# A nanobody on the strand and helices of a RelE/ParE toxin

The surface this nanobody covers is a beta strand near the target's N-terminus and the helices that follow it, a mix of exposed backbone, hydrophobic side chains and charged groups. The target is a type II toxin-antitoxin system toxin of the RelE/ParE family, from Actinomycetes, and its sequence may be just one domain.

Target sequence: MSDQSYRIEVSGSAMRALSRLPEKMADAVLRFLDGPLTENPMRVTKPLGAELDSMRSGYVGIAYRVLVRIDEDKRVVQVMRIAHRADAYRPF

Starting nanobody: QVQLVESGGGSVQAGGSLRLSCVASGDFDSIEMVGWFRQAPGKEREGVAALMKYGGIRYYADSVKGRFTVSLDNAKNTVYLQMNSLKPEDTALYYCAATENWRDWDADDGGNNYWGQGTQVTVSA

This is the structural model for those sequences.
């Protein structure tokens, strides 16, 4: 029996960012988190390099990015940042 | 409109485990976010763990991440907090909370949350 779903955990800063988005954009991010990201996080995210090499980036529309870490052993996706693409890749 | 009743608190030695339960009654279908806060003596109340019913998305405070797990049994309208690897610093009065609008979830004031009466957790060295 394969249950391939991942659990989604959101950091405090990412939760605050999400709560400040316009309603339609917040809904779009939530649908991404609840759907594609739970089903196959590796397929719907791209690896990052340099200071962010432990992380991956998911795209929500043209303008927004969701930065994550994936724990394959525990099958957990940690959402570390939700931000506009202009600011998303700054160091932590 | 929603009543919350916690149970499962108690005393345990460091390294031990406890499972808190919170039974919700009333209009639980209207609740979007549910979870746990705690308040230690002399400190402000802080959010511990929460679950957004939309998608089952979860939040954990940094101090408990990896040790605590929040979960929901929709059939029983019961929210759980599994607490493992307990430390003396986890000693506090633990409150179940719920809010109708997830955007109103606020660890500082919790103004739009429904609250239980709290259950004491004491962890001895």
């Amino acid at each position: 029996m394969s249950d391939q779903s991942y659990r989604i955990e959101v950091s405090g800063s990412a939760m605050r960012a999400l709560s400040r988005l316009p309603e339609k954009m917040a809904d779009a991010v939530l649908r991404f988190l609840d759907g594609p990201l739970t089903e196959n996080p590796m397929r719907v995210t791209k690896p990052l390099g340099a200071e962010l090499d432990s992380m991956r980036s998911g795209y929500v529309g043209i303008a927004y990015r969701v930065l994550v870490r994936i724990d394959e052993d525990k099958r957990v996706v940690q959402v570390m940042r939700i931000a506009h693409r202009a600011d998303a890749y700054r160091p932590f | 409109q929603v009543q919350l009743v916690e149970s499962g608190g108690g005393s345990v030695q460091a390294g031990g485990s406890l499972r808190l339960s919170c039974v919700a009654s009333g209009d639980f279908d209207s609740i979007e976010m549910v979870g746990w806060f705690r308040q230690a003596p002399g400190k402000e109340r802080e959010g511990v763990a929460a679950l957004m019913k939309y998608g089952g998305i979860r939040y954990y405070a940094d101090s408990v991440k990896g040790r605590f797990t929040v979960s929901l049994d929709n059939a029983k309208n019961t929210v759980y907090l599994q607490m493992n690897s307990l430390k003396p610093e986890d000693t506090a009065l633990y409150y179940c909370a719920a809010t109708e609008n997830w955007r109103d979830w606020d660890a500082d004031d919790g103004g739009n949350n429904y609250w239980g009466q709290g259950t004491q957790v004491t962890v001895s060295a």

Nothing here is measured in a lab: the structures are computed, and each effect is judged from a prediction of the interface. Residues are numbered sequentially along each chain, not by an antibody scheme. Every substitution is in the nanobody, and each round is compared with the baseline, the best design so far.

At the start, the nanobody's CDR2 loop lies along the target's strand, with Arg58 making backbone hydrogen bonds to target Ile8 and Val10. In CDR3, Trp102 rests on the helices, and Arg103 hydrogen-bonds to the backbone of target Ser19 and Leu21.

## The CDR3 tip and the CDR2 strand

Round 1 puts phenylalanine in place of Tyr54 and tyrosine in place of Arg103, and the variant is predicted to bind far worse. No reliable complex emerges, so there are no new contacts to inspect. Tyr54 has no steady partner in the baseline, which makes Arg103 the likelier cause. Arginine can donate hydrogen bonds to several backbone carbonyls at once, and a single tyrosine hydroxyl cannot.

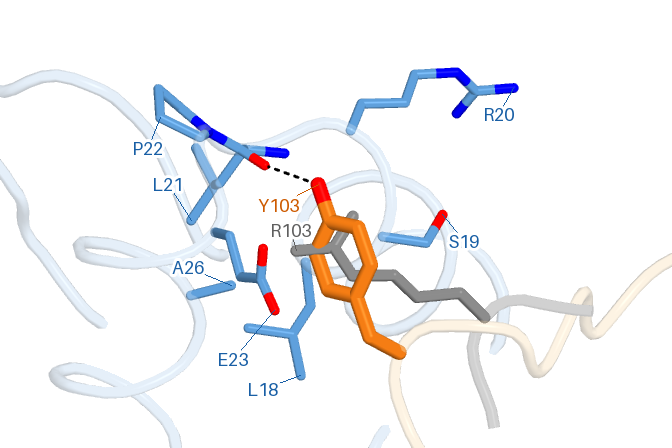
Tyrosine in place of Arg103 near target Ser19, Leu21 and Glu23, with the old side chain gray, the new one orange and target residues blue. Dashes in these pictures mark polar contacts in a single prediction; the text counts only contacts that most of the models share.

Round 2 has leucine in place of Met52, aspartate in place of Ile57 and methionine in place of Arg103. The set is predicted to be severely damaging, and the binding mode becomes uncertain. In the baseline, Met52 touches target Met15 and Leu30, while Ile57 sits against target Ile8, Val10 and Leu33. Aspartate would bring a charge into that greasy patch, and methionine cannot supply arginine's hydrogen bonds. Either could account for the loss.

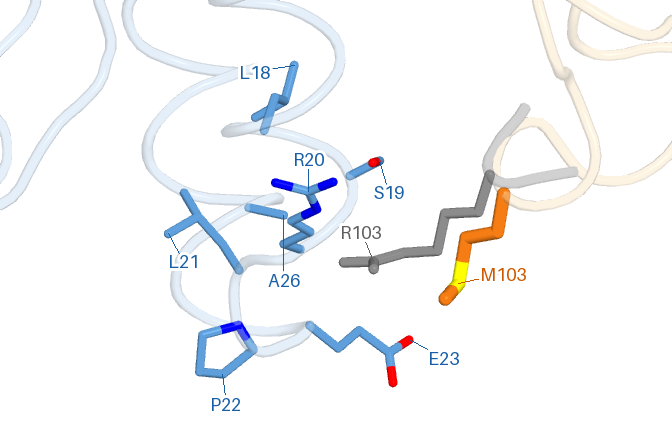
Methionine in place of Arg103, with the variant laid onto the earlier design's pose, near target Ser19, Leu21 and Glu23.

In round 3, phenylalanine in place of Gly56, tryptophan in place of Arg58 and leucine in place of Tyr59 are predicted to be tolerated, with no real change. Trp58 keeps both backbone bonds and lies against target Arg7 and Glu9, removing a positive charge from beside Arg7. Phe56 only grazes target Ile8 and Asp34, and Leu59 trades target Ser11 and Gly12 for Met15. Because the pairing uses backbone atoms, it can survive a very different side chain.

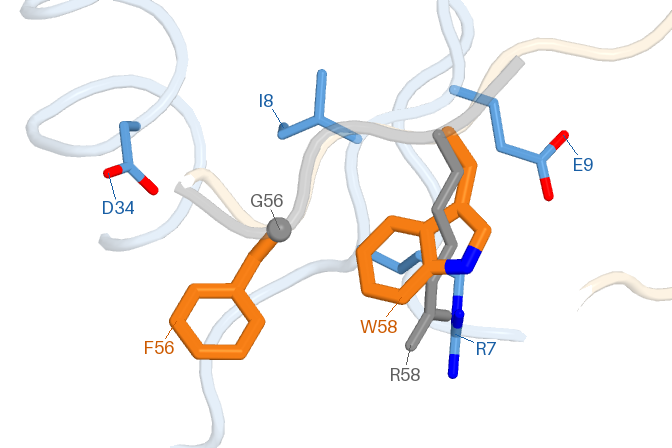
Tryptophan in place of Arg58 and phenylalanine in place of Gly56, with target Arg7, Ile8, Glu9 and Asp34.

Glycine in place of Tyr59 and lysine in place of Arg103, in round 4, are predicted to diminish binding sharply. The nanobody cannot be placed with confidence. Glycine removes the ring that covers target Ser11 and Gly12 and may loosen the strand. Lysine keeps the charge but lacks arginine's flat, branched set of donors, so even this conservative swap may matter.

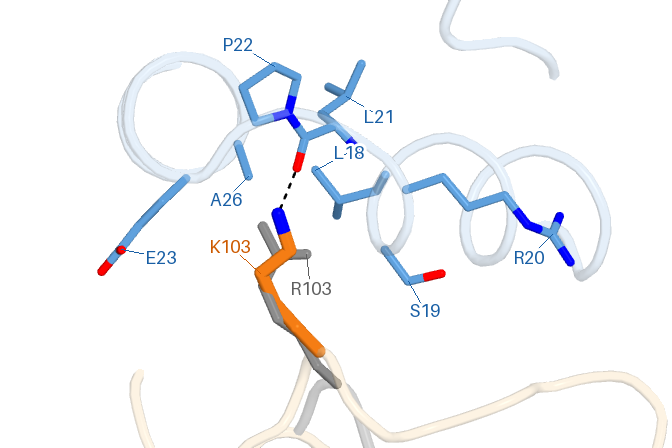
Lysine in place of Arg103, with target Ser19, Leu21 and Glu23.

Round 5 pairs valine in place of Ile57 with tyrosine in place of Arg103. Predicted binding is again far worse, with no dependable pose. Valine is just one carbon short of the isoleucine that meets target Ile8, Val10 and Leu33. Suspicion therefore falls mainly on the missing arginine, although neither substitution is tested alone.

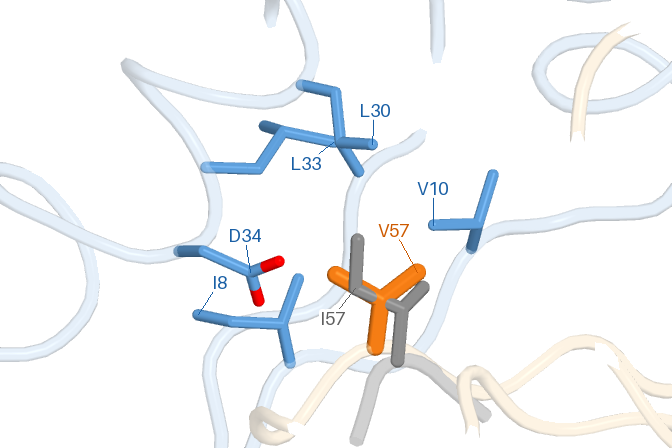
Valine in place of Ile57, with target Ile8, Val10, Leu30 and Leu33.

## The strand edge and target Asp34

Round 6, with threonine in place of Arg58 and proline in place of Tyr59, is predicted to bind worse. Thr58 preserves the backbone bonds but no longer leans on target Arg7. Pro59 touches target Met15 instead of Ser11 and Gly12. Leu59 makes the same trade in round 3 with no net cost, so the reduced packing at 58 or proline's rigid backbone is a more plausible explanation.

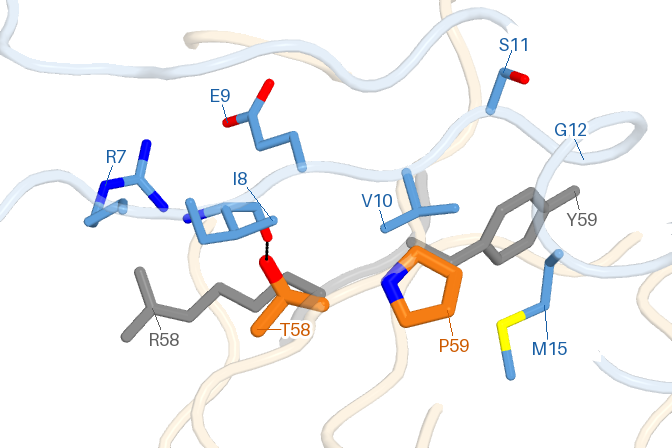
Threonine in place of Arg58 and proline in place of Tyr59, along target Arg7 to Gly12 and Met15.

Round 7 brings tryptophan in place of Tyr54, alanine in place of Gly55 and tyrosine in place of Arg103, a combination predicted to be damaging. This time the complex can be read. Tyr103 merely brushes target Ser19 and Glu23, and arginine's hydrogen bonds are gone. Ile57 also loses target Val10, and Trp102 loses target Ser19. Ala55 now rests on target Asp34, with Trp54 just reaching it. That added contact may explain why the drop is milder than in the earlier Tyr103 variants.

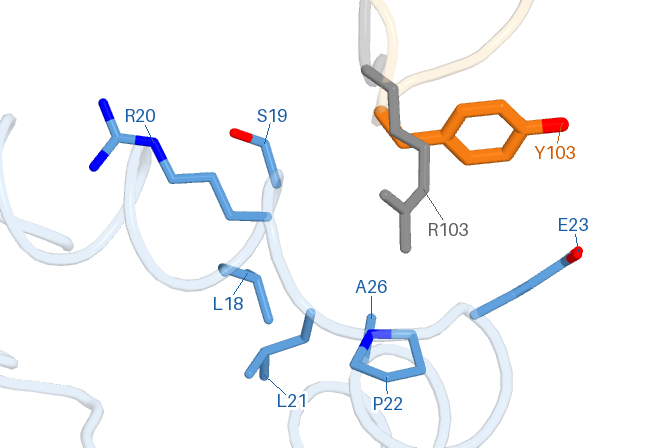
Tyrosine in place of Arg103, with target Ser19, Leu21 and Glu23.

With serine in place of Tyr54, glutamine in place of Ile57 and lysine in place of Arg58, round 8 is predicted to bind much worse. It yields no trustworthy pose, even though Arg103 is intact. Tyr54 has no steady contact to lose, and lysine resembles the arginine it replaces. The leading suspect is glutamine, whose polar amide is a poor match for target Ile8, Val10 and Leu33.

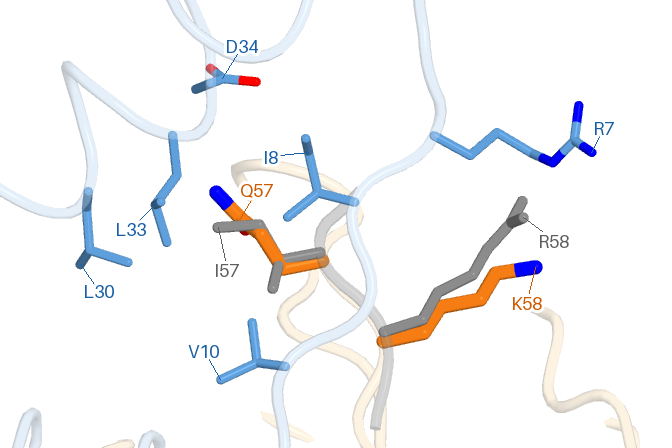
Lysine in place of Arg58 and glutamine in place of Ile57, with target Arg7, Ile8, Val10 and Leu33.

Round 9 introduces asparagine in place of Gly56, leucine in place of Arg58 and alanine in place of Asp104. Together they are predicted to boost binding. Where glycine only skims target Ile8, Asn56 pairs with it backbone to backbone, and its main chain also bonds to target Asp34. Leu58 keeps the existing pairing and covers target Arg7 and Glu9 without a like charge. Position 104 has no steady contact before or after, and Ile57 slips off target Ile8 and Val10. The extra hydrogen bonds are a reasonable explanation, but the credit cannot be divided. All three substitutions enter the baseline.

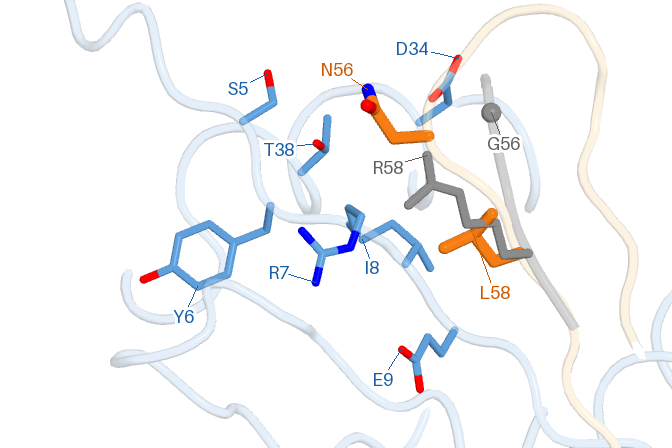
Leucine in place of Arg58 and asparagine in place of Gly56, with target Arg7, Ile8, Glu9, Asp34 and Thr38.

## Around target Asp27 and Asp34

Threonine in place of Gly55 and tyrosine in place of Trp102 make up round 10, and they are predicted to be strongly advantageous. Thr55 settles against target Asp34, which glycine hardly reaches. Tyr102 gives up tryptophan's contacts with target Leu18, Ser19 and Ala26, keeps Leu30, and gains a hydrogen bond to Asp27. A ring tipped with a hydroxyl suits a hydrophobic patch bordered by a carboxylate.

Other nanobody residues gain too: Met33 meets target Met15, Ile57 meets target Asp34, and Arg103 adds a bond to the backbone of target Leu18. The whole interface seems to seat better. Both substitutions are carried forward, and in this new baseline Asn56 also hydrogen-bonds to target Thr38.

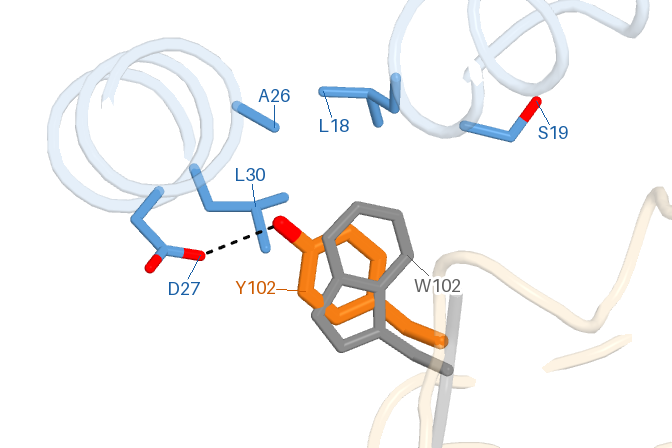
Tyrosine in place of Trp102, with target Leu18, Ser19, Ala26, Asp27 and Leu30.

Round 11 tries glycine in place of Asn56 and methionine in place of Asp106, and predicted binding is essentially unchanged. Glycine forfeits the hydrogen bonds to target Ile8, Asp34 and Thr38, while Ile57 leaves target Asp34 and Leu58 leaves target Arg7. In exchange, Met106 packs against target Met15, which aspartate only grazes. Met52 also reaches that methionine, and Ile57 and Tyr59 reach target Val10. Hydrophobic gains may offset the polar losses. The baseline stays as it is.

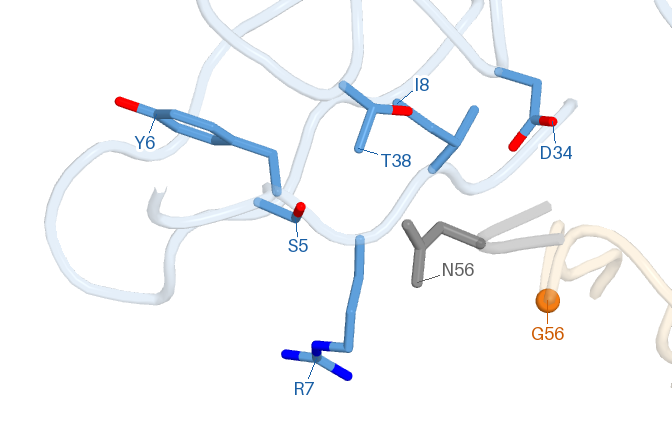
Glycine in place of Asn56, with target Ile8, Asp34 and Thr38.

Round 12 repeats glycine in place of Asn56 and methionine in place of Asp106, and adds lysine in place of Leu58. This too is predicted to be tolerated, without displacing the baseline. Much the same trade occurs at 56 and 106. Lys58 holds the backbone pairing but does not pack against target Arg7 or Glu9. Since only the lysine separates this variant from the previous one, neither leucine's packing nor a neutral charge at 58 looks essential here.

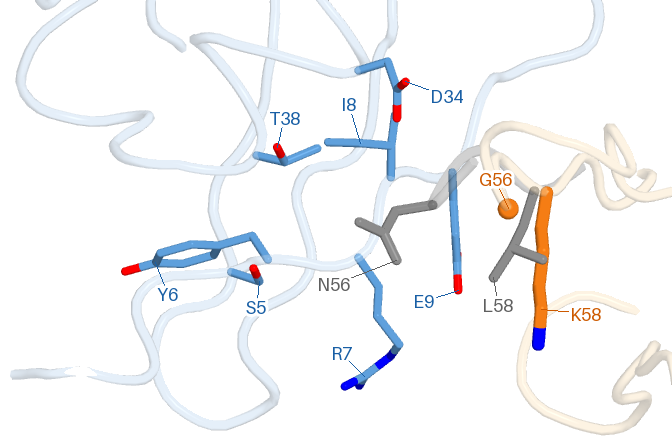
Lysine in place of Leu58 and glycine in place of Asn56, with target Arg7, Ile8, Glu9 and Asp34.

In round 13, aspartate in place of Thr55, proline in place of Tyr102 and aspartate in place of Arg103 are predicted to diminish binding drastically. No convincing complex forms. Each has a chemical drawback. Asp55 would face target Asp34, like charge against like. Proline has no hydroxyl for target Asp27. Asp103 cannot donate to backbone carbonyls and would sit near target Glu23.

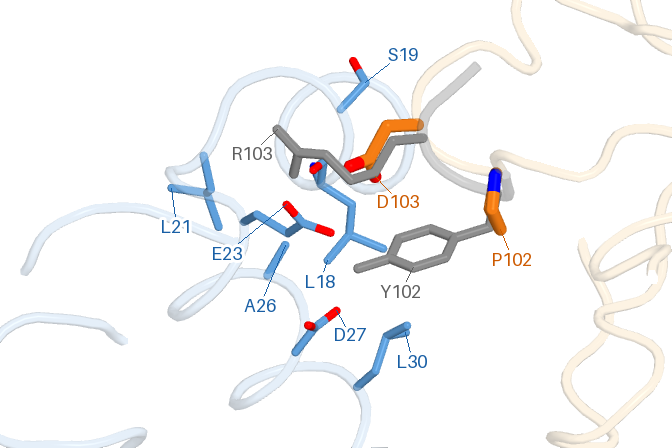
Aspartate in place of Arg103 and proline in place of Tyr102, with the variant laid onto the earlier design's pose, near target Ser19, Glu23, Asp27 and Leu30.

Round 14 uses serine in place of Thr55, tryptophan in place of Tyr102 and lysine in place of Ala107, and the result is predicted to bind worse. Ser55 still touches target Asp34, and position 107 remains clear of the target. Trp102 spreads over target Met15, Leu18, Ser19, Ala26 and Leu30 but lacks the bond to Asp27. The contacts that Met33, Ile57 and Arg103 gain in round 10 also vanish. This suggests, without isolating it, that tyrosine's fit matters more than tryptophan's breadth.

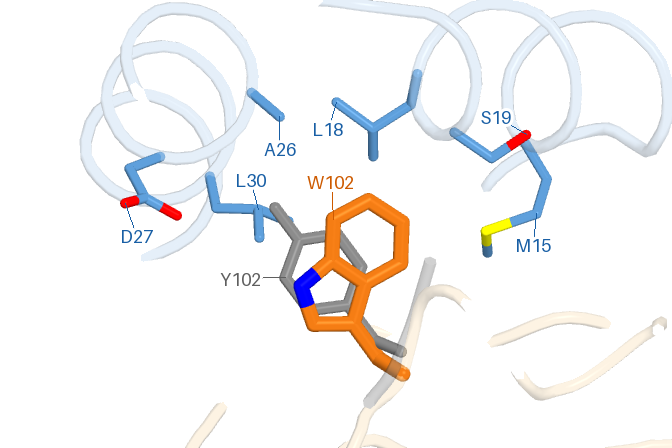
Tryptophan in place of Tyr102, with target Met15, Leu18, Ser19, Ala26, Asp27 and Leu30.

## CDR2 and the patch around target Met15

Tyrosine in place of both Asn56 and Ile57, in round 15, is predicted to be highly damaging. The pose is too uncertain to interpret. The substitutions disturb Asn56's hydrogen bonds and Ile57's fit against target Leu33 and Asp34. Position 56 accepts phenylalanine in round 3 and glycine in round 11, so crowding from a large ring at 57 is the more likely problem.

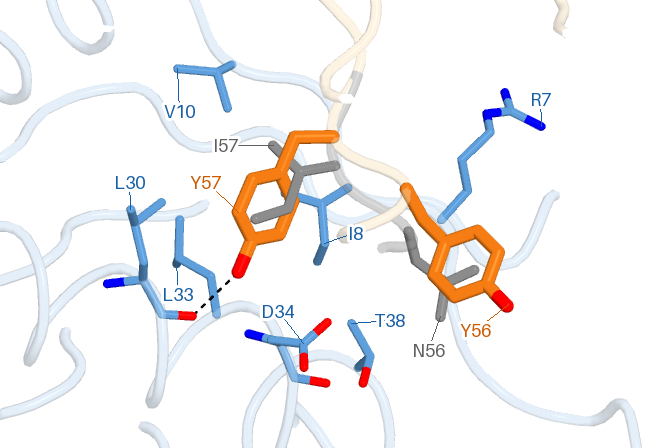
Tyrosines in place of Ile57 and Asn56, with target Ile8, Leu33, Asp34 and Thr38.

Round 16 combines leucine in place of Met52 with tyrosine in place of Asp106, and is predicted to diminish binding. Leu52 retains the contact with target Leu30, and Tyr106 gains packing on target Met15 and Arg16, so the local contacts do not explain the decline. However, Arg103 loses its bond to target Leu18 and its packing on Ser19. A small shift of CDR3 may cost more than the new ring adds.

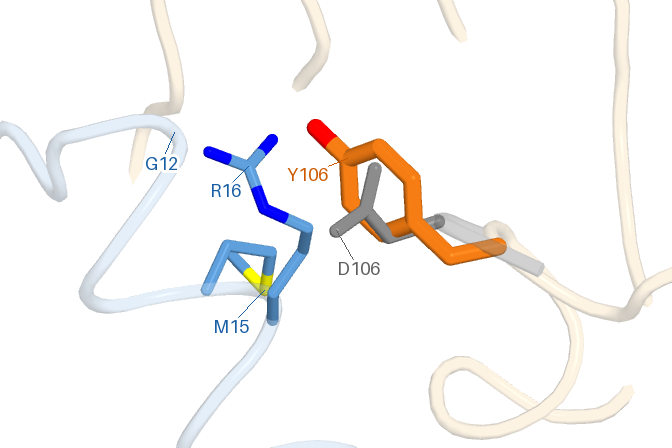
Tyrosine in place of Asp106, with target Gly12, Met15 and Arg16.

Round 17 has serine in place of Asn56, proline in place of Leu58 and tryptophan in place of Tyr59. It is predicted to bind far worse, and no credible pose remains. Proline has no backbone NH, so it cannot fully reproduce the pairing with target Ile8 and Val10. Serine may also weaken the bonds made at 56, and tryptophan may crowd target Ser11, Gly12 and Met15.

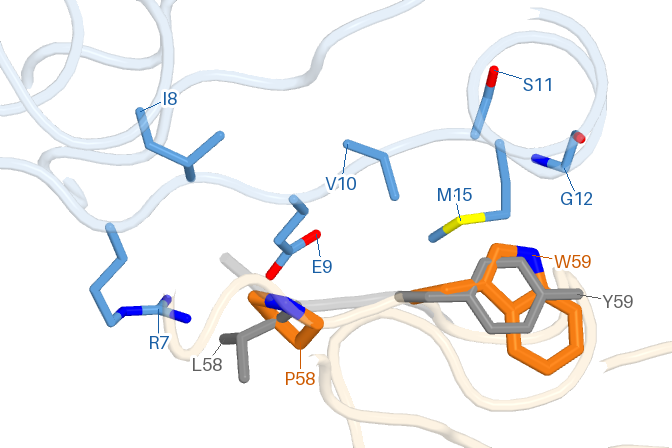
Proline in place of Leu58 and tryptophan in place of Tyr59, along target Arg7 to Gly12 and Met15.

## What this target wants

The best design overall is the baseline from round 10, carrying Thr55, Asn56, Leu58, Tyr102 and Ala104. It is predicted to bind far better than the starting nanobody, and its modelled interface is confident.

Final nanobody: QVQLVESGGGSVQAGGSLRLSCVASGDFDSIEMVGWFRQAPGKEREGVAALMKYTNILYYADSVKGRFTVSLDNAKNTVYLQMNSLKPEDTALYYCAATENYRAWDADDGGNNYWGQGTQVTVSA

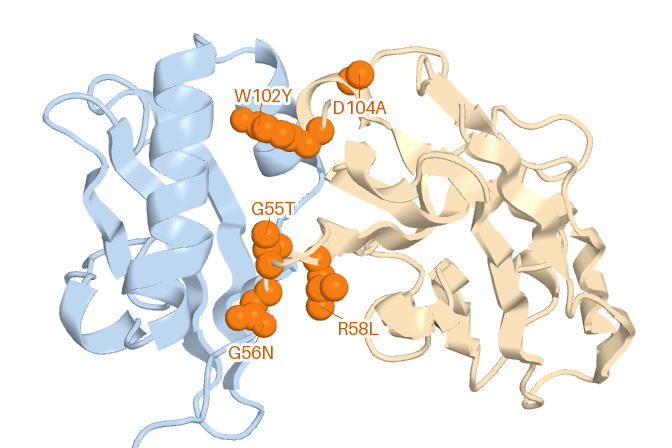
The whole final complex, with the target pale blue, the nanobody pale orange and the side chains that differ from the start as orange spheres.

The predictions favor a binder that pairs with the target's strand while holding the neighboring helices. In CDR2, position 58 needs a backbone able to bond with target Ile8 and Val10, and its side chain can vary considerably. Position 57 appears to want a medium-sized hydrophobic residue such as isoleucine, beside target Leu33. Threonine at 55 and asparagine at 56 suit the area around target Asp34, though the asparagine is replaceable when other contacts compensate. Nanobody Met33, Tyr59 and Trp105 surround target Met15, while Met52 covers target Leu30 and framework Tyr60 rests on target Glu9.

In CDR3, the predictions favor tyrosine at 102, linking target Leu30 and Asp27, and arginine at 103, bonding to the backbone of target Leu18, Ser19 and Leu21. Every variant lacking that arginine is predicted to bind worse, though each also carries other substitutions.

With the same caution about combined changes, the predictions argue against polar or bulky residues at 57, proline at 58, 59 or 102, glycine at 59, and acidic side chains facing target Asp34 or Glu23. They also give little reason to add bulk for its own sake, especially where it disturbs the hydrogen bonds of Arg103.